# Designing an antibody Fv against PA14_14150

An arginine stands out on a helix of the target, the UPF0213 protein PA14_14150 from Pseudomonas aeruginosa, just ahead of a loop of glycine, valine and proline. Which side chains suit such a surface?

Target sequence: MSEATAATAAIGKCWSVYLVRAENGALYCGISDDPLRRFDTHCSGKGARFFHSSPARALVYVEACASKGDALRRERAIKALSKRAKERLLVGVPVLREVGEPAI

Starting Fv: VH: QVQLVQSGAEVKKPGASVKVSCKAFGYTSTDAVIHWVRQAPGQGLEWVGWILLLYGQINYAQKFQGRVTMTRDTSISTAYMELSRLRSDDTAVYYCARLEVSPTGYKYFGYWGQGTMVTVSS VL: DIQMTQSPSSVSASVGDRVTIACRASQSIEDQLNWYQQRPGKAPQLLIYAASTLQSGVPSRFSGSGSGTDFTLTINSLQPEDFATYYCQQSGQLPFTFGGGTKLEIK

Computed backbone of the complex, before any changes:
Amino acid sequence: MSEATAATAAIGKCWSVYLVRAENGALYCGISDDPLRRFDTHCSGKGARFFHSSPARALVYVEACASKGDALRRERAIKALSKRAKERLLVGVPVLREVGEPAI
Amino acid sequence: QVQLVQSGAEVKKPGASVKVSCKAFGYTSTDAVIHWVRQAPGQGLEWVGWILLLYGQINYAQKFQGRVTMTRDTSISTAYMELSRLRSDDTAVYYCARLEVSPTGYKYFGYWGQGTMVTVSS
Amino acid sequence: DIQMTQSPSSVSASVGDRVTIACRASQSIEDQLNWYQQRPGKAPQLLIYAASTLQSGVPSRFSGSGSGTDFTLTINSLQPEDFATYYCQQSGQLPFTFGGGTKLEIK
């Protein structure tokens, strides 16, 4: 019935699920409405405990979701994936930010 | 439903540039990756590059490095591909396609634009 | 880059026939292979992803198989609308690459 308007609503705050690669190679999954800033928080040591023994290295995946509830459901689904399946998610998406590389 | 609509056909002389647009309609995630693929008359499919709409990151096939520029305007859900210093062997239909990701990480092109014919002739 | 080789480059067949199309990757791509159909004058359309998973709306006469480096697309009981060009495409690593295509013509 309704055709979406010719312009999708302007980009505003939206919740995303994201993956961060730790130095030991493990992948951390979280949600955020600002995954770049959240990644920086993880790198500073003020983020998740996951990074206490293996520091955050790179933001390797971001997937926008329609709502926070959708992001939480997607986070749960991604956490249930095998390591191989999580690695498949990363193909075709560049590393979005690395520790020690400013936003430029 | 997602639909990709491309700009119209172009006729160009050698040495000129062309800019093709690809506008997404329907629900489109701002993290979409748009790929560009071309097809010369009677030939197969050749990958040109991609752009991540959310952050504008790009990756170009080596063959086009230095001649192709991909940009986007997320406020109107539109990707652009510009090819400069055109040659007659750049004559092709240029397609945009949206990369889809299955829940378990498989990648494929589920939505394609209708194609834009670019003819380069003297 | 991963090279994708399709064979045959063309095939003639009749309505009702069973047709197979082969695709070989230059290195293992596991099951990360897609098949597309392109009718004359149209954009490609996805038929199969992950080697064997049919896209929604694709008739069950299409099937895919294989893993590693060797893959096949099979069309059972060919229909008039199936006369088109078919492309395989690997999605295991960038750059994603396509086979050279197989043109299916009516006999």

All structures and binding effects here are computed, not measured. Numbering is sequential along each chain. Binder residues are marked VH or VL, and unmarked residues are the target's. Each candidate is made from the parent, the best design so far.

## Candidate 1

What do VH L53P, VL Q32D and VL G92Y do to the starting design?

Result: Predicted binding is slightly stronger, and this becomes the parent. The starting Fv could not be placed reliably on the target. Now VL D32 forms a salt bridge with the helix arginine R88, VL Y92 grazes V91, and VH P53 makes no lasting contact. The charge pairing plausibly helps, but no substitution is tested alone.

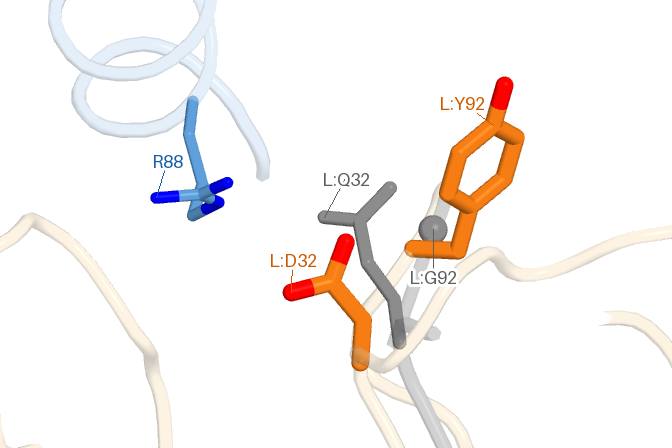
VL Q32D and VL G92Y near R88, with old side chains gray, new ones orange and target residues blue. Dashes in these pictures mark polar contacts in a single prediction; a bond that most other predictions lack is treated as absent in the text.

## Candidate 2

How do VH L52F, VL D32Y and VL Y92D fare?

Result: Predicted binding is weaker, so the parent stays. In the parent, VH L52 rests on P94, VL D32 pairs with R88 and VL Y92 brushes V91. The candidate has no dependable placement, perhaps because tyrosine cannot replace the charge facing R88.

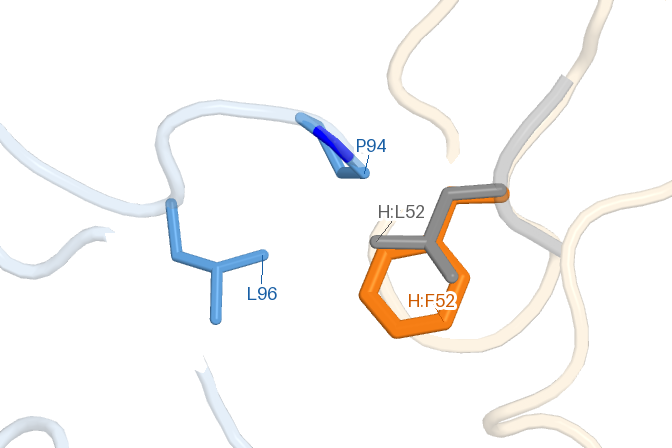
VH L52F with target P94 and L96.

## Candidate 3

What follows from VH Q57V with VH K107S?

Result: Predicted binding is essentially unchanged, and neither is kept. VH V57 still lies against P94 and L96 but lacks glutamine's hydrogen bonds to the V95 and L96 backbone. VH S107 gives up lysine's bonds to the backbone of R88, L89 and V91. New contacts, including a VH H35 bond to G92, may compensate.

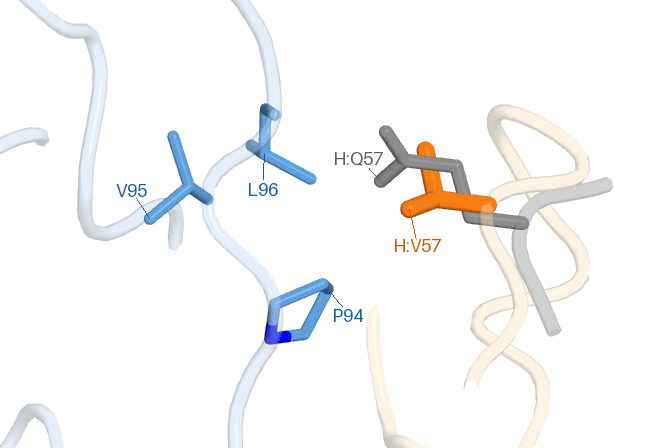
VH Q57V with target P94, V95 and L96.

## Candidate 4

What does VH V101I do alone?

Result: Predicted affinity is about the same, and the parent stands. Valine only skims Y61 and L89, whereas the larger isoleucine settles against Y61. Contacts elsewhere come and go, with no net benefit.

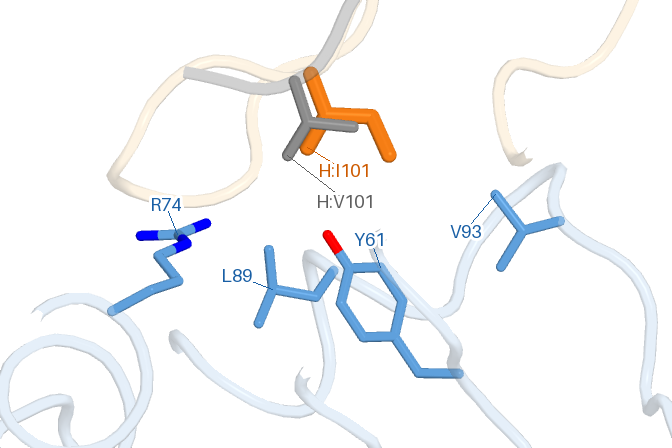
VH V101I with target Y61, R74, L89 and V93.

## Candidate 5

What happens with VH D31N and VH W50L?

Result: The modelled interaction gets far stronger, and both are carried forward. VH N31 keeps the hydrogen bond to the A64 backbone but leaves E63. VH L50 touches G92 as well as P94, while VH H35 gains a bond to the G92 backbone and VH V33 meets V93. The smaller leucine may let this target loop sit closer, and removing an acid beside E63 may ease repulsion.

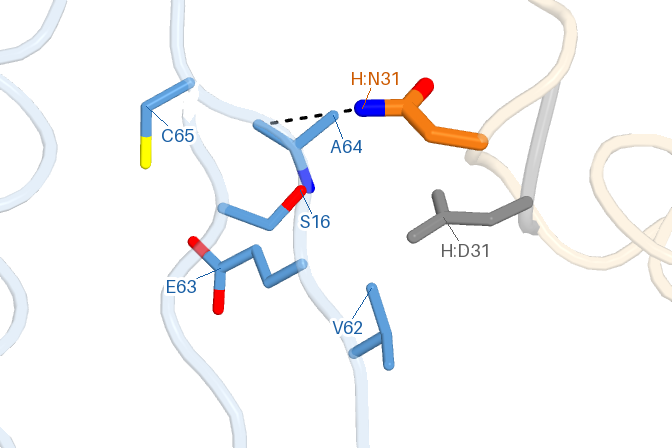
VH D31N with target V62, E63 and A64.

## Candidate 6

Does shortening an amide side chain, VH Q57N, matter?

Result: Predicted affinity is higher, giving a new parent. Both amides lie against P94 and L96, but glutamine bonds to the L96 backbone and asparagine to that of V95. The shorter side chain may simply fit this stretch more comfortably.

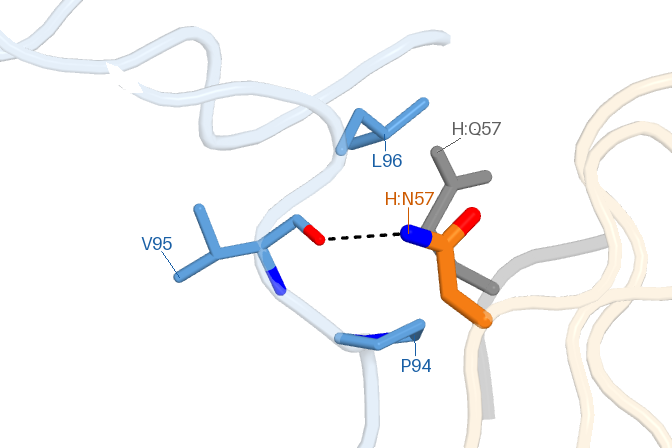
VH Q57N with target P94, V95 and L96.

## Candidate 7

What is the effect of VH L99N plus VL Y92E?

Result: Predicted binding is greatly reduced, and both are discarded. VH L99 sits against G92, whereas asparagine makes no stable contact. VL E92 only grazes V91, much as tyrosine does. The Fv shifts, parting VH H35 from G92 and VH V33 from V93. Polar replacements may be a poor match for this nonpolar loop.

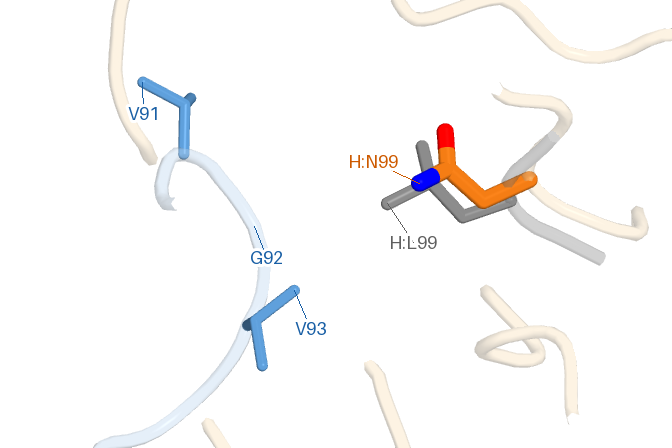
VH L99N with target V91, G92 and V93.

## Candidate 8

What comes of VH G26L and VH P103L?

Result: The modelled interaction holds about level, so the parent remains. VH position 26 makes no regular contact either way. VH L103 loses proline's backbone hydrogen bond to R74 and only brushes R74 and L81. R88 trades its salt bridge with VL E30 for hydrogen bonds with CDR-H3.

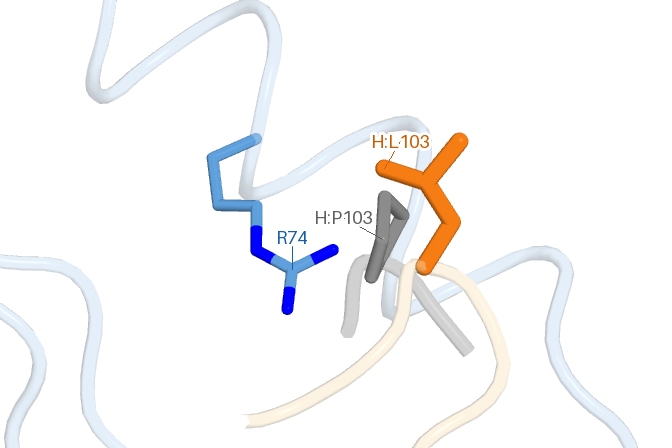
VH P103L with target R74.

## Candidate 9

How do VH S29F, VH L52F and VH V101I act together?

Result: They are predicted to boost binding, and all are kept. The Fv shifts, with VH F52 covering P94 and L96 as leucine does, and VH I101 meeting Y61. VH F29 loses serine's faint contact with A64. Since VH V101I alone is neutral in an earlier parent, these contacts do not clearly explain the gain.

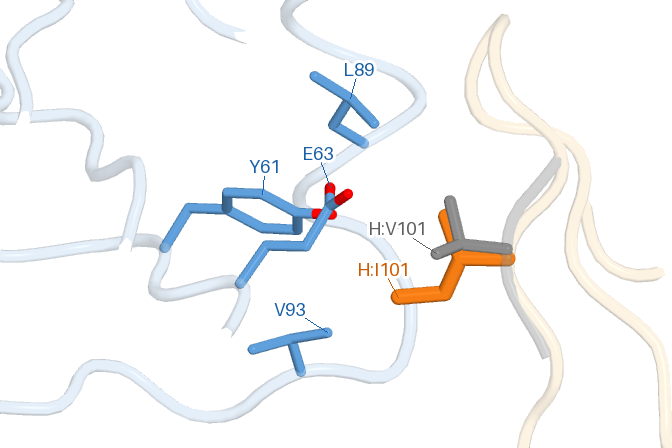
VH V101I with target Y61, E63, L89 and V93.

## Candidate 10

What about VH N57M, VH T104E and VH G105F?

Result: Predicted affinity hardly moves, and none is adopted. Where glycine offers little, VH F105 spreads over R74, A77, I78, L81 and L89. However, VH M57 keeps only P94, losing asparagine's bonds to the V95 and L96 backbone. VH E104, like threonine, stays peripheral. Gains and losses may cancel.

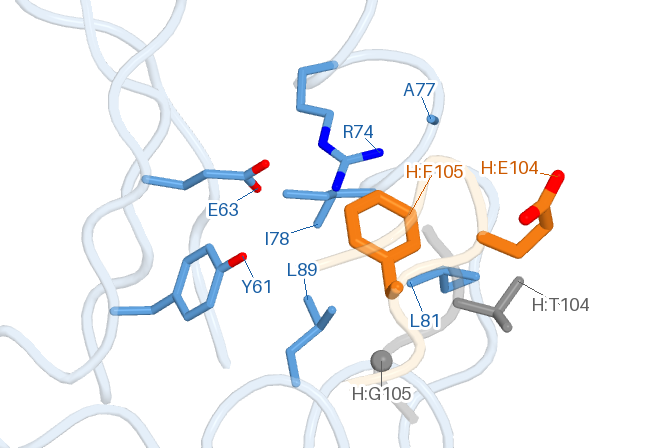
VH G105F and VH T104E with target R74, A77, I78, L81 and L89.

## Candidate 11

Where do VH F52L, VH T104D and VH G105Y lead?

Result: Predicted binding is much weaker, and the parent stays. VH L52 retains P94 and L96, VH D104 skims R88, and VH Y105 hydrogen-bonds to R74 while contacting L81, R88 and L89. Yet VH P103 loses its bond to R74, and VH N57 its bond to V95. The new contacts may come at the expense of better ones.

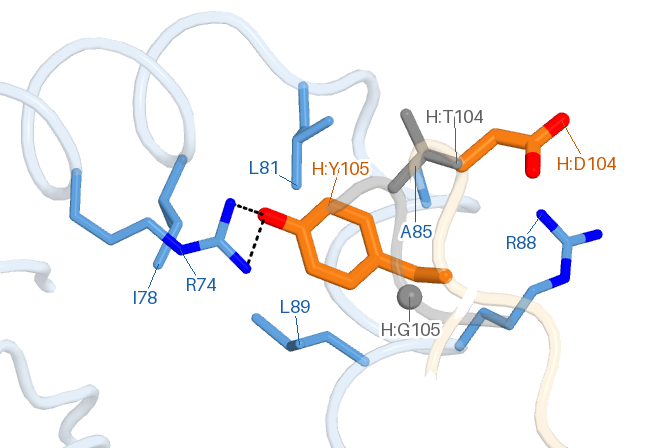
VH G105Y and VH T104D with target R74, L81, R88 and L89.

## Candidate 12

What do VH L50W and VL D32R change?

Result: The pair is predicted to diminish binding sharply and is dropped. In the parent, VH L50 lies against G92 and P94, and VL D32 forms salt bridges with R84 and R88. The candidate cannot be placed with confidence. Crowding at the loop and repulsion between arginines are both plausible causes.

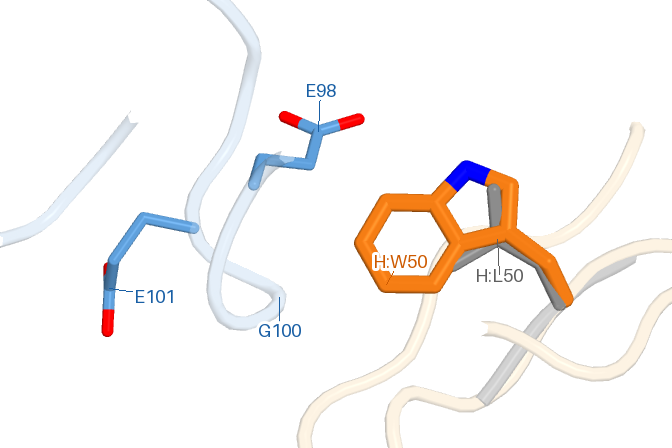
VH L50W with target E98, G100 and E101, the old binder laid onto the new pose.

## Candidate 13

How does VH N57V with VH Y106W compare?

Result: Predicted binding is about unchanged, leaving the parent in place. VH V57 keeps P94 and L96 without the backbone bonds, which suggests those bonds are dispensable here. VH W106 leans on R88 as tyrosine does. R88 gains a bond to the VH T104 backbone but loses its salt bridges with VL E30 and VL D32.

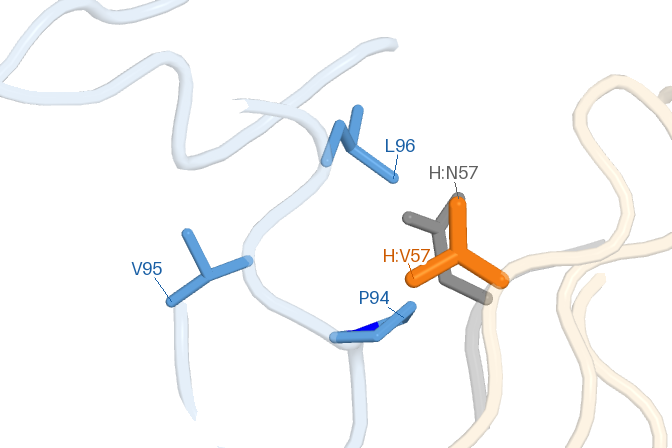
VH N57V with target P94, V95 and L96.

## Candidate 14

What do VH N57T and VL Y92D bring?

Result: Predicted affinity is lower, and neither is retained. VH T57 keeps P94 and L96 but loses the backbone bonds. VL D92 exchanges tyrosine's light contacts for a salt bridge with R84. Because candidate 13 tolerates losing the same bonds, the missing VL tyrosine may be responsible, though this is not isolated.

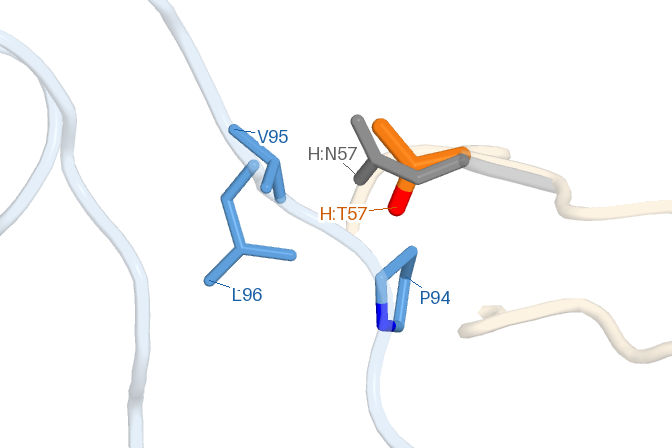
VH N57T with target P94, V95 and L96.

## Candidate 15

What does a larger ring, VH Y55W, do?

Result: The modelled interaction is about as strong as before, so the parent stands. Tyrosine contacts the target's L36, L96 and I104, and tryptophan adds P35, L59 and V62. Wider coverage brings no evident advantage here.

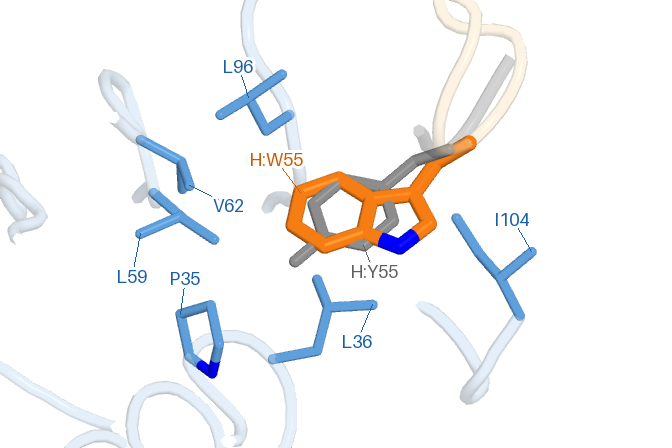
VH Y55W with target P35, L36, L59, V62, L96 and I104.

## Candidate 16

How do VH Y106L and VH K107Q perform?

Result: Predicted binding is improved, and this becomes the parent. VH L106 takes over tyrosine's contact with R88. VH Q107 bonds to the backbone of R88, L89 and G92, where lysine reaches R88, L89 and V91. VH I101 also closes on L89, and VH T104 on L81. A neutral amide beside a smaller neighbour may seat CDR-H3 better at the helix end.

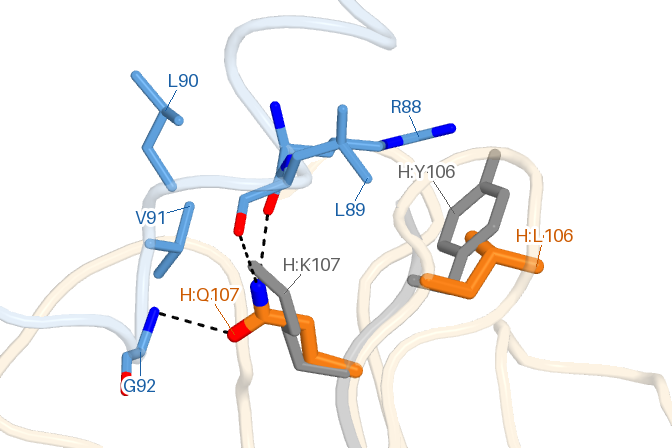
VH K107Q and VH Y106L with target R88 through G92.

## Candidate 17

What results from VH T104D, VH G105Y and VL D32R?

Result: The modelled interaction gets far weaker, and the parent is retained. VL R32 touches R88 but cannot form aspartate's salt bridges with R84 and R88. VH D104 loses L81. VH Y105 bonds to R74 and reaches I78, L81 and L89, but the Fv shifts and VH P103 loses R74. Charge reversal is probably not the whole story, since candidate 11 shares both VH substitutions.

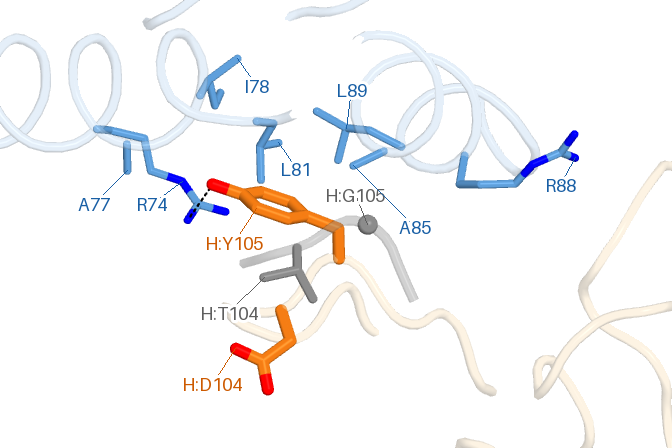
VH G105Y and VH T104D with target R74, I78, L81 and L89.

## Candidate 18

What is the outcome of VH L50W, VH L106Y and VL D31Y?

Result: Predicted affinity is much lower, and none is kept. VL Y31 forfeits aspartate's salt bridge with R88, while VH Y106 still contacts that arginine. VH W50 adds V93 to leucine's contacts, but VH N57 loses its bond to L96 and VH I101 leaves L89. Extra bulk and lost charge may both contribute.

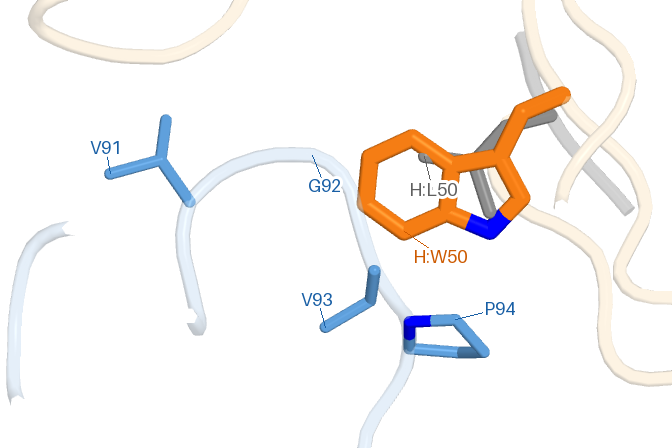
VH L50W with target V91 through P94.

## The final design

Candidate 16 is the best overall, with a confidently modelled interface and far stronger predicted binding than the start. It carries S29F, D31N, W50L, L52F, L53P, Q57N, V101I, Y106L and K107Q in VH, and Q32D and G92Y in VL.

Final Fv: VH: QVQLVQSGAEVKKPGASVKVSCKAFGYTFTNAVIHWVRQAPGQGLEWVGLIFPLYGNINYAQKFQGRVTMTRDTSISTAYMELSRLRSDDTAVYYCARLEISPTGLQYFGYWGQGTMVTVSS VL: DIQMTQSPSSVSASVGDRVTIACRASQSIEDDLNWYQQRPGKAPQLLIYAASTLQSGVPSRFSGSGSGTDFTLTINSLQPEDFATYYCQQSYQLPFTFGGGTKLEIK

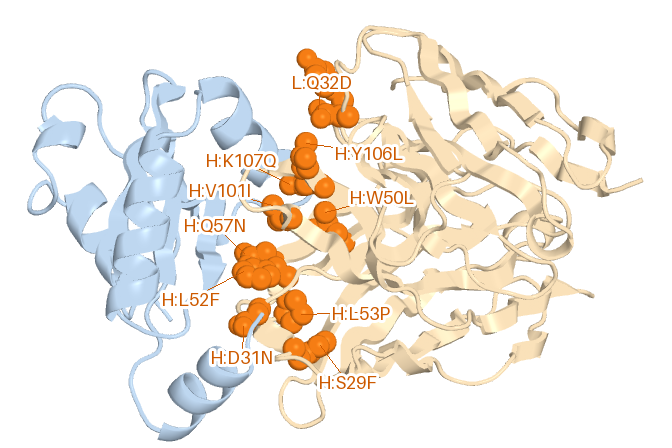
The final complex, target pale blue and binder pale orange, with side chains that differ from the start as orange spheres.

## What this target wants

Along the target's V91 to L96 stretch, the predictions favor a nonpolar lining: leucines at VH 50 and VH 99, together with VH V33, VH F52, VH Y55 and VL F96. They also favor neutral polar partners for the target's backbone, namely VH H35, VH N57 and VH Q107. Only VH N57 shows a benefit in isolation, and even it is replaceable in some combinations.

Opposite R84 and R88, the predictions favor acids at VL 30, VL 31 and VL 32, with VL Y92 and VH L106 lying against the arginines.

The substitutions to avoid, all judged in combinations, are a return to tryptophan at VH 50, asparagine at VH 99, an acid at VL 92, loss of the acid at VL 31 or VL 32, and VH T104D with VH G105Y. A larger side chain that merely touches more of this target does not reliably raise predicted affinity.